The target is an anti-sigma factor antagonist from an unclassified Candidatus Omnitrophota bacterium, and the sequence here may be just one domain of the protein. The site is a mostly helical surface with a few loop residues, mixing hydrophobic, small polar and charged side chains.

Target sequence: MKIRQSDINGIKVLDVEGDVNMDNSQELRAVLKQLVKDGVKKLLVDLSGSNYIDSSCLATFIEMRKKMNEIDGNIYISSVSGKVKGIFEVSKVDTLFKIFSSKKEALEQI

Starting nanobody (VHH): EVQLVESGGGLVQAGGSLRLSCVASGITISNALLAWYRQPPGNERDWVATILGEYTLYADSVKGRFTVSRDNAKNTLYLQMNSLEPEDTATYYCWDKDSEIWGQGTLVTVSS

Modelled complex:
């Protein structure tokens, strides 16, 4: 798993490449925790490079949503497709997040 | 090997209550994405409730009457069903998303 960070129009963007699972979700968790500590208020996680996430990844997103809300920030998700989309939809966890079909659409509306 | 075993089903009068159990082995349920589904006789399996960590979600038809919970020490998922209606008659299944394993099911029959 590879995470790239960029800043676009005041929005911190994380591009996640590769699958996220229990073995590597600690890396993503560490990145997200540091961004909250740094006071990031607008965070977009783009999943176009990921074909699978497990329950540990979903739990991490939910935890970070809570932490972002505590500092009056928001976490957004984009480019959810394939099996990743299925996990969000079947679990109904998609009701907890603003999910965009693409990074471009997300950046235009945040 | 992941295994889910449901229990607690039975015959109950309308307005009554039942608590279903789903004992898990081969997974640790504390952060698992787990769900209850039900299959009414002659119908498709319908989603009832989901639990992931501290978050719970319910189908509109059961909100306010059903509560999903877990006991991490017993590695057990529960479904507390109150104010049961004949329409709740179904075989109830627990399901783990990551393993995609279903339990064998436990039958709930609600009589008027």
């Amino acid at each position: 798993m590879k995470i790239r960070q960029s800043d676009i129009n005041g929005i911190k963007v994380l591009d996640v490449e590769g699958d996220v699972n229990m073995d590597n979700s600690q890396e993503l968790r560490a990145v997200l925790k540091q961004l909250v500590k740094d006071g990031v208020k607008k965070l977009l996680v783009d999943l176009s490079g990921s074909n699978y996430i497990d329950s540990s990844c979903l739990a991490t997103f939910i935890e970070m949503r809570k932490k972002m809300n505590e500092i009056d920030g928001n976490i957004y998700i984009s480019s959810v497709s394939g099996k990743v989309k299925g996990i969000f939809e079947v679990s109904k966890v998609d009701t907890l997040f603003k999910i965009f079909s693409s990074k471009k659409e997300a950046l235009e509306q945040i | 090997e992941v295994q889910l075993v449901e229990s607690g089903g039975g015959l109950v009068q309308a307005g009554g209550s039942l608590r279903l159990s789903c004992v898990a082995s081969g997974i640790t349920i504390s952060n698992a994405l787990l769900a209850w589904y039900r299959q009414p006789p002659g119908n498709e399996r319908d989603w009832v409730a989901t639990i992931l960590g501290e978050y719970t979600l319910y189908a509109d038809s059961v909100k306010g009457r059903f509560t999903v919970s877990r006991d991490n020490a017993k590695n057990t998922l529960y479904l507390q069903m109150n104010s049961l209606e004949p329409e709740d008659t179904a075989t109830y299944y627990c399901w783990d998303k990551d393993s995609e394993i279903w339990g064998q099911g436990t039958l709930v029959t609600v009589s008027s």

Numbering runs sequentially along each chain rather than following an antibody scheme. Nothing here is measured: the structures are models, and every effect on binding is a judgment computed from the predicted interface.

In the starting model, CDR2 lies against the target's L58, A59, I62, S91, K92 and L96, while CDR3 reaches its D54, S55, K83, I87 and V90. CDR1 and the framework also make contact. Each mutant is built on the best design so far, which I'll call the reference, and compared with it. Mutations are always in the binder.

E100D, in CDR3, is predicted to reduce affinity relative to the reference. E100 forms a salt bridge with the target's K83, whereas the mutant has no reliably modelled binding position. Aspartate keeps the charge but is one methylene shorter, so it may struggle to reach the lysine. E100 stays.

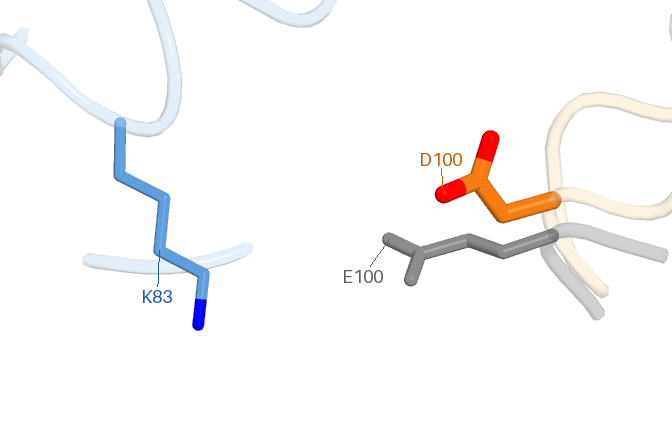
Close-up of E100D near the target's K83, with the old side chain in gray, the new one in orange and target residues in blue. Each close-up shows one of several predicted models, with close polar atoms joined by dashes; the text follows the consensus of the predictions, so the two can differ.

D98S, also in CDR3, makes the nanobody a worse binder in the prediction. D98 hydrogen bonds to both the side chain and the backbone of the target's S55, though it also sits close to the like-charged D54. Serine would remove that repulsion, but the complex becomes too uncertain to read contacts from. The carboxylate's hydrogen bonds are probably worth more than the repulsion costs, and D98 is kept.

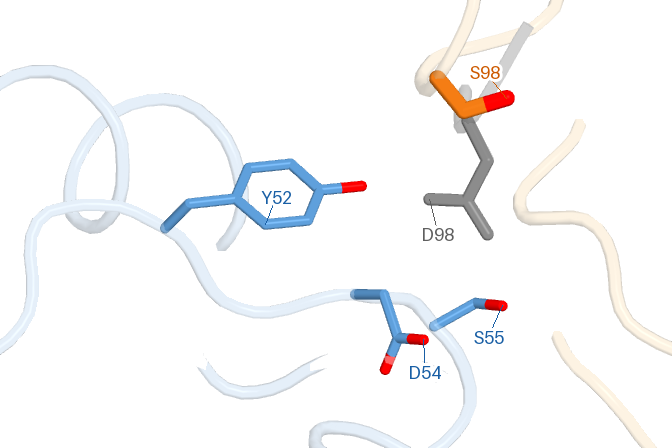
D98S beside the target's Y52, D54 and S55.

With K97L in CDR3, the complex is expected to form more readily. K97 rests against the target's I87, and leucine keeps that contact while adding S55. Elsewhere, binder L33 loses its backbone hydrogen bond to S55, and D98 stops packing against the target's D54. Leucine plausibly suits this partly greasy spot because it fills space without bringing a charge that needs water. This mutant becomes the reference.

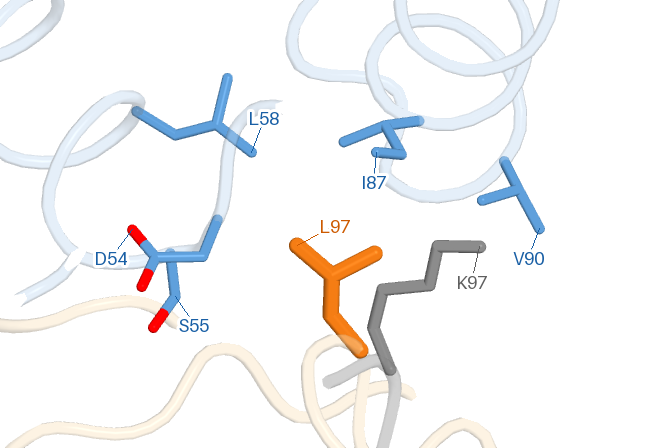
K97L among the target's D54, S55, L58, I87 and V90.

L52H, in CDR2, is predicted to lower affinity. Binder L52 sits on the target's L58 and A59, and with histidine there the nanobody cannot be placed with confidence. A polar, flat imidazole is likely a poor match for these aliphatic side chains, so leucine remains.

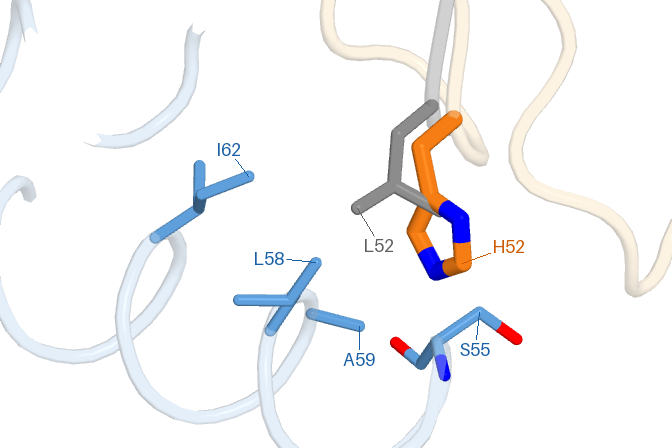
L52H with the target's S55, L58, A59 and I62.

Y55R, in CDR2, gives a nanobody computed to bind less well. Binder Y55 contacts the target's I62 in the reference. Arginine touches both I62 and L96, but it also puts a positive charge near the target's R65. That repulsion, together with the loss of an aromatic ring, probably outweighs the added contact. The reference is unchanged.

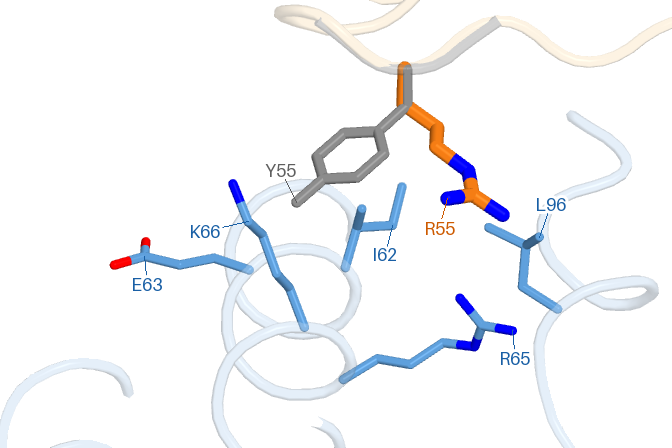
Y55R near the target's I62, E63, R65, K66 and L96.

After D98E, the complex is predicted to form less readily. Aspartate's hydrogen bonds with the target's S55 give way to a model with no dependable binding arrangement. Since glutamate keeps the charge and still does worse, as serine did, the position seems to need a carboxylate at just the right distance from the backbone. D98 stays.

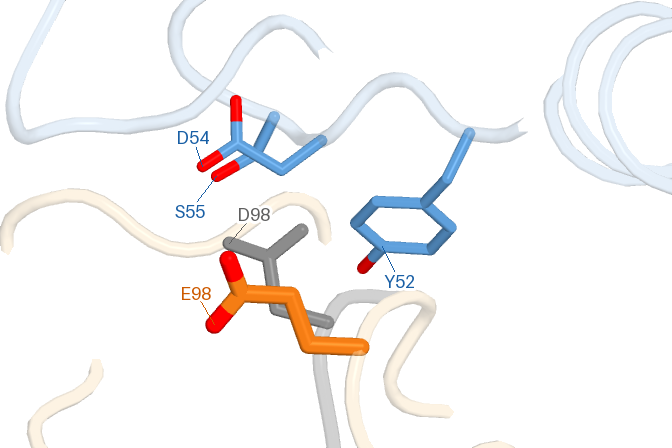
D98E alongside the target's Y52, D54 and S55.

Y55F is predicted to enhance affinity over the reference. Tyrosine contacts the target's I62, while phenylalanine contacts both I62 and L96. Removing the hydroxyl presumably lets the ring settle between these hydrophobic residues without burying a polar group. Arginine reached the same pair and fared worse, so the nature of the side chain appears to matter beyond what it touches. F55 joins L97 in the reference.

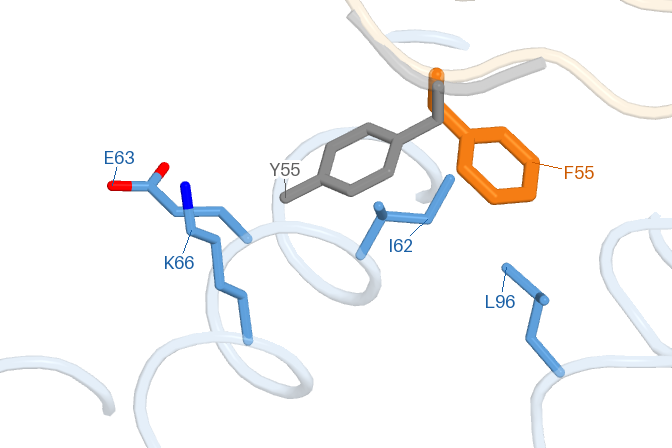
Y55F with the target's I62, E63, K66 and L96.

L52I leaves the nanobody's predicted binding about the same. Isoleucine keeps leucine's contacts with the target's L58 and A59 and adds I62, while binder L57 picks up the target's L96. The extra contacts bring no clear gain. Read alongside histidine, this suggests that aliphatic character matters more here than exact branching. The reference keeps L52.

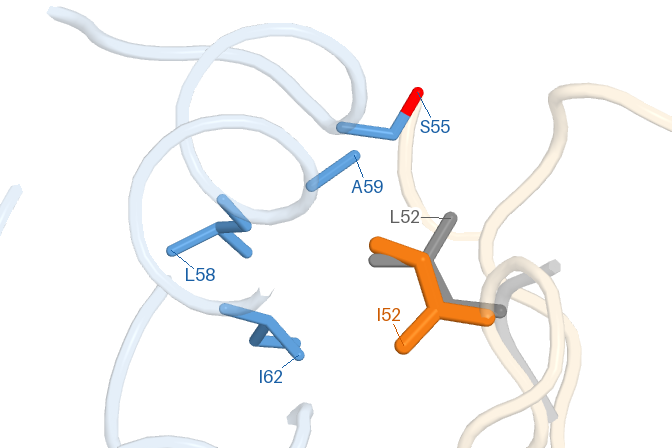
L52I next to the target's S55, L58, A59 and I62.

With L57K in CDR2, the complex is expected to form far more readily. L57 lies against the target's K92, and lysine keeps that contact while extending to T95. The wider interface shifts too. Binder N31 gains a backbone hydrogen bond to the target's S55, L52 reaches I62, and binder E54 forms a salt bridge with K66. Meanwhile, binder Y37 and T50 lose hydrogen bonds to the target's backbone at V90 and S91, and L97 leaves I87.

A lysine beside a lysine is hardly an obvious match, but its methylenes can pack while the amine stays in water. The local contacts alone don't explain so large a gain, which may come from the nanobody seating differently. K57 is carried forward.

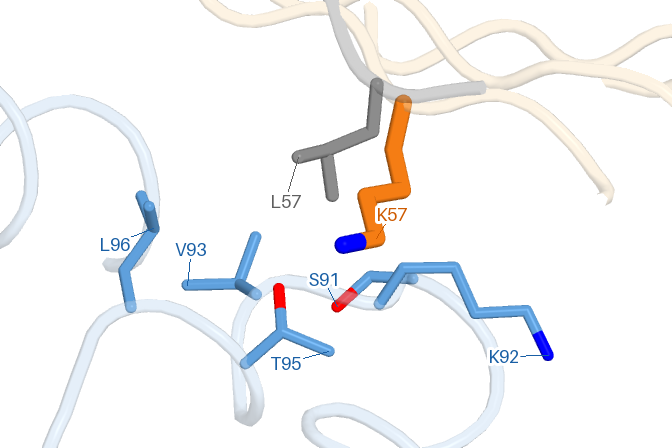
L57K near the target's S91, K92, V93, T95 and L96.

L97I is predicted to weaken binding compared with this new reference. Leucine contacts the target's S55, whereas isoleucine lies against V90 and S91. Binder L33 and T50 gain contacts with S55 and S91 respectively, but N31 loses its hydrogen bond and L52 comes off I62. The two side chains are the same size, so branching next to the backbone is the likely problem. L97 is retained.

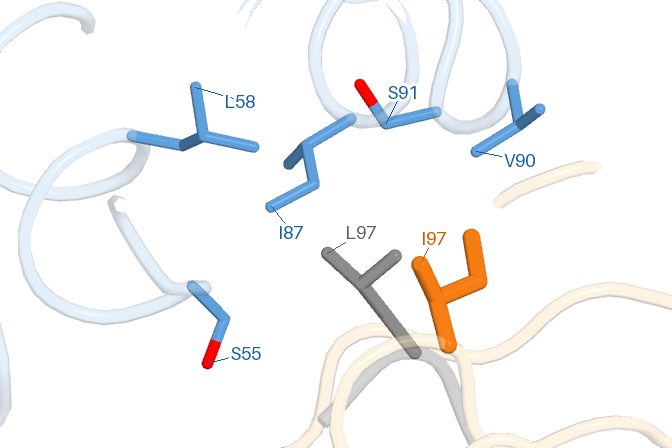
L97I among the target's S55, L58, I87, V90 and S91.

N31L, in CDR1, makes no real difference to computed binding. N31 has a backbone hydrogen bond with the target's S55, which leucine only grazes. Binder L97 regains I87, while the L52 contact with I62 and the E54 salt bridge to K66 both disappear. These changes may offset each other or simply matter little. The reference stands.

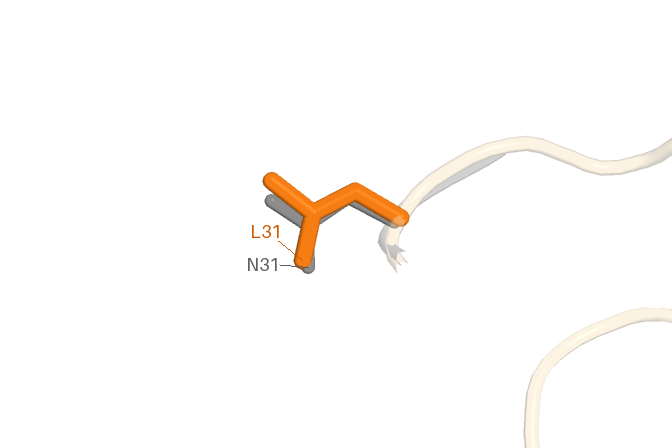
N31L, with no target residue close enough to be drawn.

After L97V, the complex is predicted to form much less readily. Leucine's contact with the target's S55 is replaced by a faint brush with V90. The surroundings shift much as they did with isoleucine, and binder D98 also moves against the target's D54. Valine has the same early branching and is smaller as well, which could explain the steeper drop. Leucine stays.

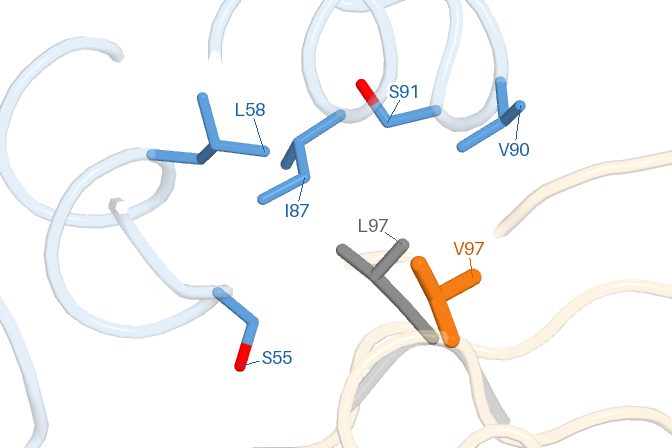
L97V with the target's S55, L58, I87, V90 and S91.

S30G, in CDR1, is predicted to preserve affinity. Neither serine nor glycine makes lasting contact with the target. Neighbouring N31 loses its backbone hydrogen bond to the target's S55 at no evident cost, which suggests that bond contributes little. With nothing gained, S30 remains.

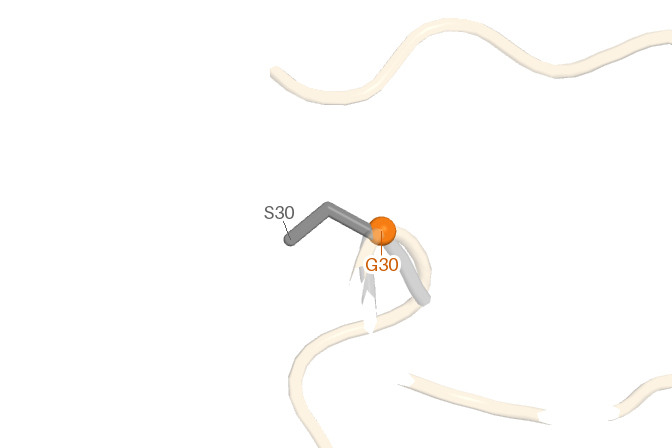
S30G, with no target residue near enough to show.

N31T yields a nanobody expected to bind about as well as the reference. Threonine hardly meets the target's S55, where asparagine had its backbone hydrogen bond, and the salt bridge from binder E54 to K66 goes too. As with leucine here, losing that charge pair seems tolerable. The mutation is not adopted.

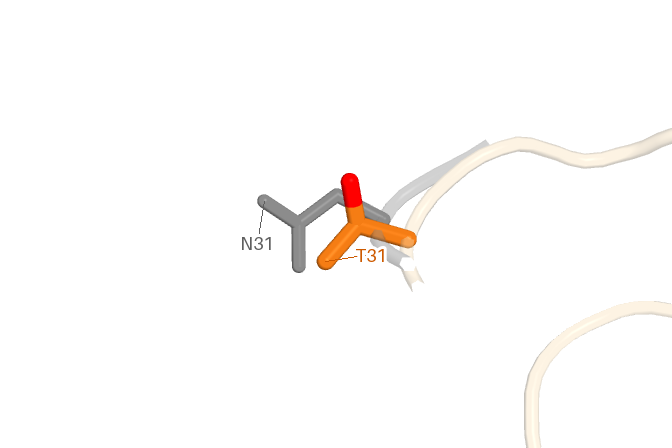
N31T, with no target residue within drawing range.

With N31S, the modelled complex forms about as readily as before. The hydrogen bond to the target's S55 again fades to a marginal touch, this time without changes elsewhere. Asparagine, leucine, threonine and serine all perform alike, so this side chain probably sits at the fringe of the interface. N31 is left in place.

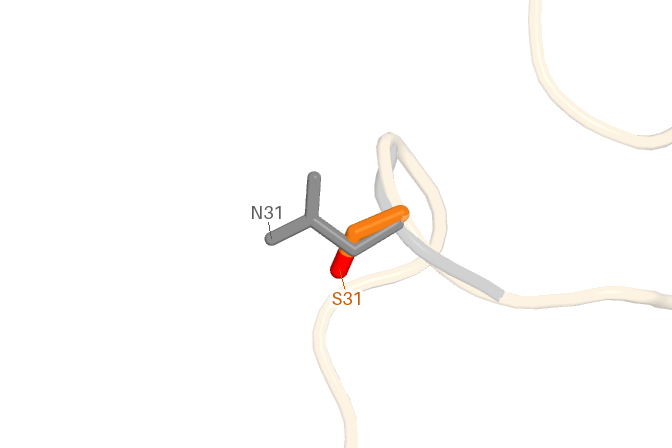
N31S, with no target residue close enough to appear.

T50D, in CDR2, is predicted to reduce affinity sharply. Threonine only skims the target's S91 and K92, and aspartate skims those and V90 without forming a salt bridge to the lysine. Further away, binder L97 loses its contact with S55 and E100 loses its salt bridge to K83. A poorly compensated charge in a sheltered spot may be unsettling CDR3, so even a lightly contacting position can be sensitive. T50 stays.

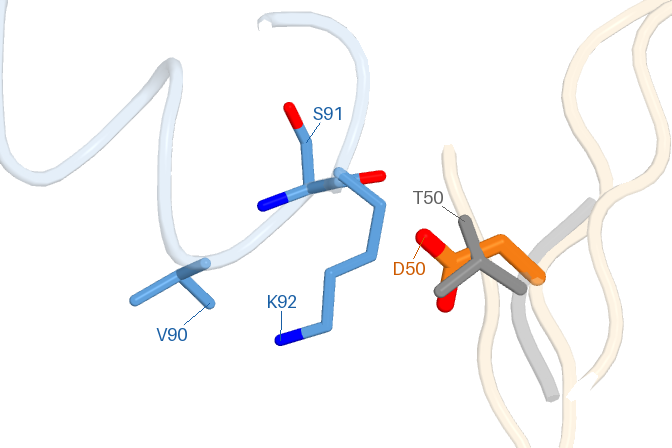
T50D near the target's V90, S91 and K92.

F55Q makes the nanobody a far worse binder by prediction. In the current reference, F55 nestles among the target's I62, K92, V93 and L96, while the glutamine mutant has no trustworthy docked position. A flexible amide is probably a poor substitute for a rigid nonpolar ring, in keeping with the results for tyrosine and arginine. F55 is kept.

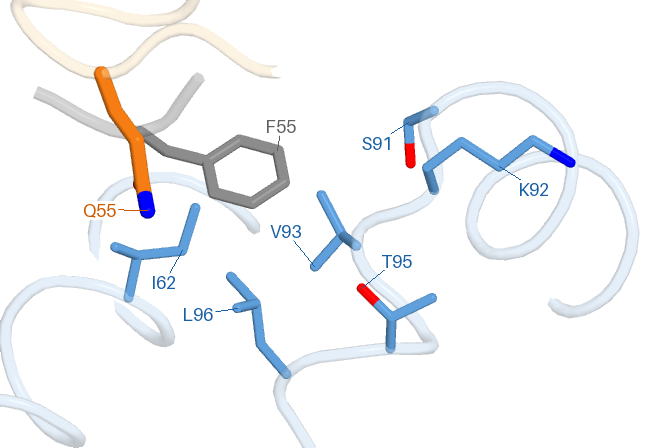
F55Q among the target's I62, S91, K92, V93, T95 and L96.

After L97A, the complex is expected to form far less readily. Alanine gives up leucine's contact with the target's S55 and scarcely reaches I87. Binder Y37 and T50 recover their hydrogen bonds to the target's backbone, and Y37 packs against V90. However, L52 loses I62, F55 loses K92, and the E54 salt bridge breaks. A methyl group likely leaves too much space unfilled, letting the nanobody shift at CDR2's expense. The reference keeps L97.

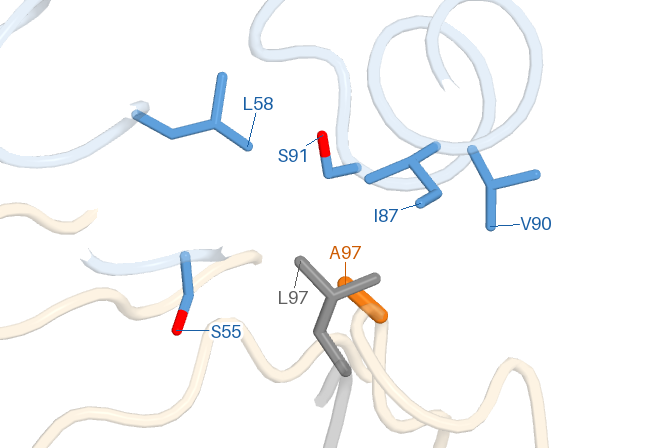
L97A with the target's S55, L58, I87, V90 and S91.

The best design overall carries K97L, Y55F and L57K. It is predicted to bind far better than the starting nanobody, and its interface is modelled with confidence.

Final sequence: EVQLVESGGGLVQAGGSLRLSCVASGITISNALLAWYRQPPGNERDWVATILGEFTKYADSVKGRFTVSRDNAKNTLYLQMNSLEPEDTATYYCWDLDSEIWGQGTLVTVSS

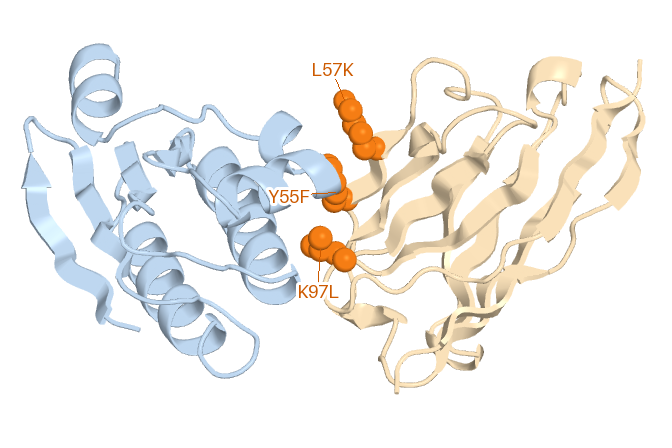
The whole final complex, with the target in pale blue, the binder in pale orange and the side chains that differ from the start as orange spheres.

For this target, the predictions favor nonpolar side chains against the hydrophobic helical surface. That means phenylalanine at binder position 55, facing the target's I62, V93 and L96, and leucine or isoleucine at 52, over L58 and A59. At 97, near the target's S55, leucine is preferred to lysine and to smaller or beta-branched residues. Lysine at 57, along the target's K92 and T95, brings a large predicted gain. Binder L33, W47 and W95 also contact the target's V90 to K92 stretch, though their importance is untested.

The favored polar contacts appear to depend on side-chain length: aspartate at binder 98 for the target's S55, and glutamate at 100 for K83. Binder positions 30 and 31 tolerate the substitutions tried, and the salt bridge from E54 to the target's K66 looks dispensable. The predictions argue against polar or charged groups at 52 and 55, aspartate at 50, changing the length of the acids at 98 and 100, and shrinking the side chain at 97.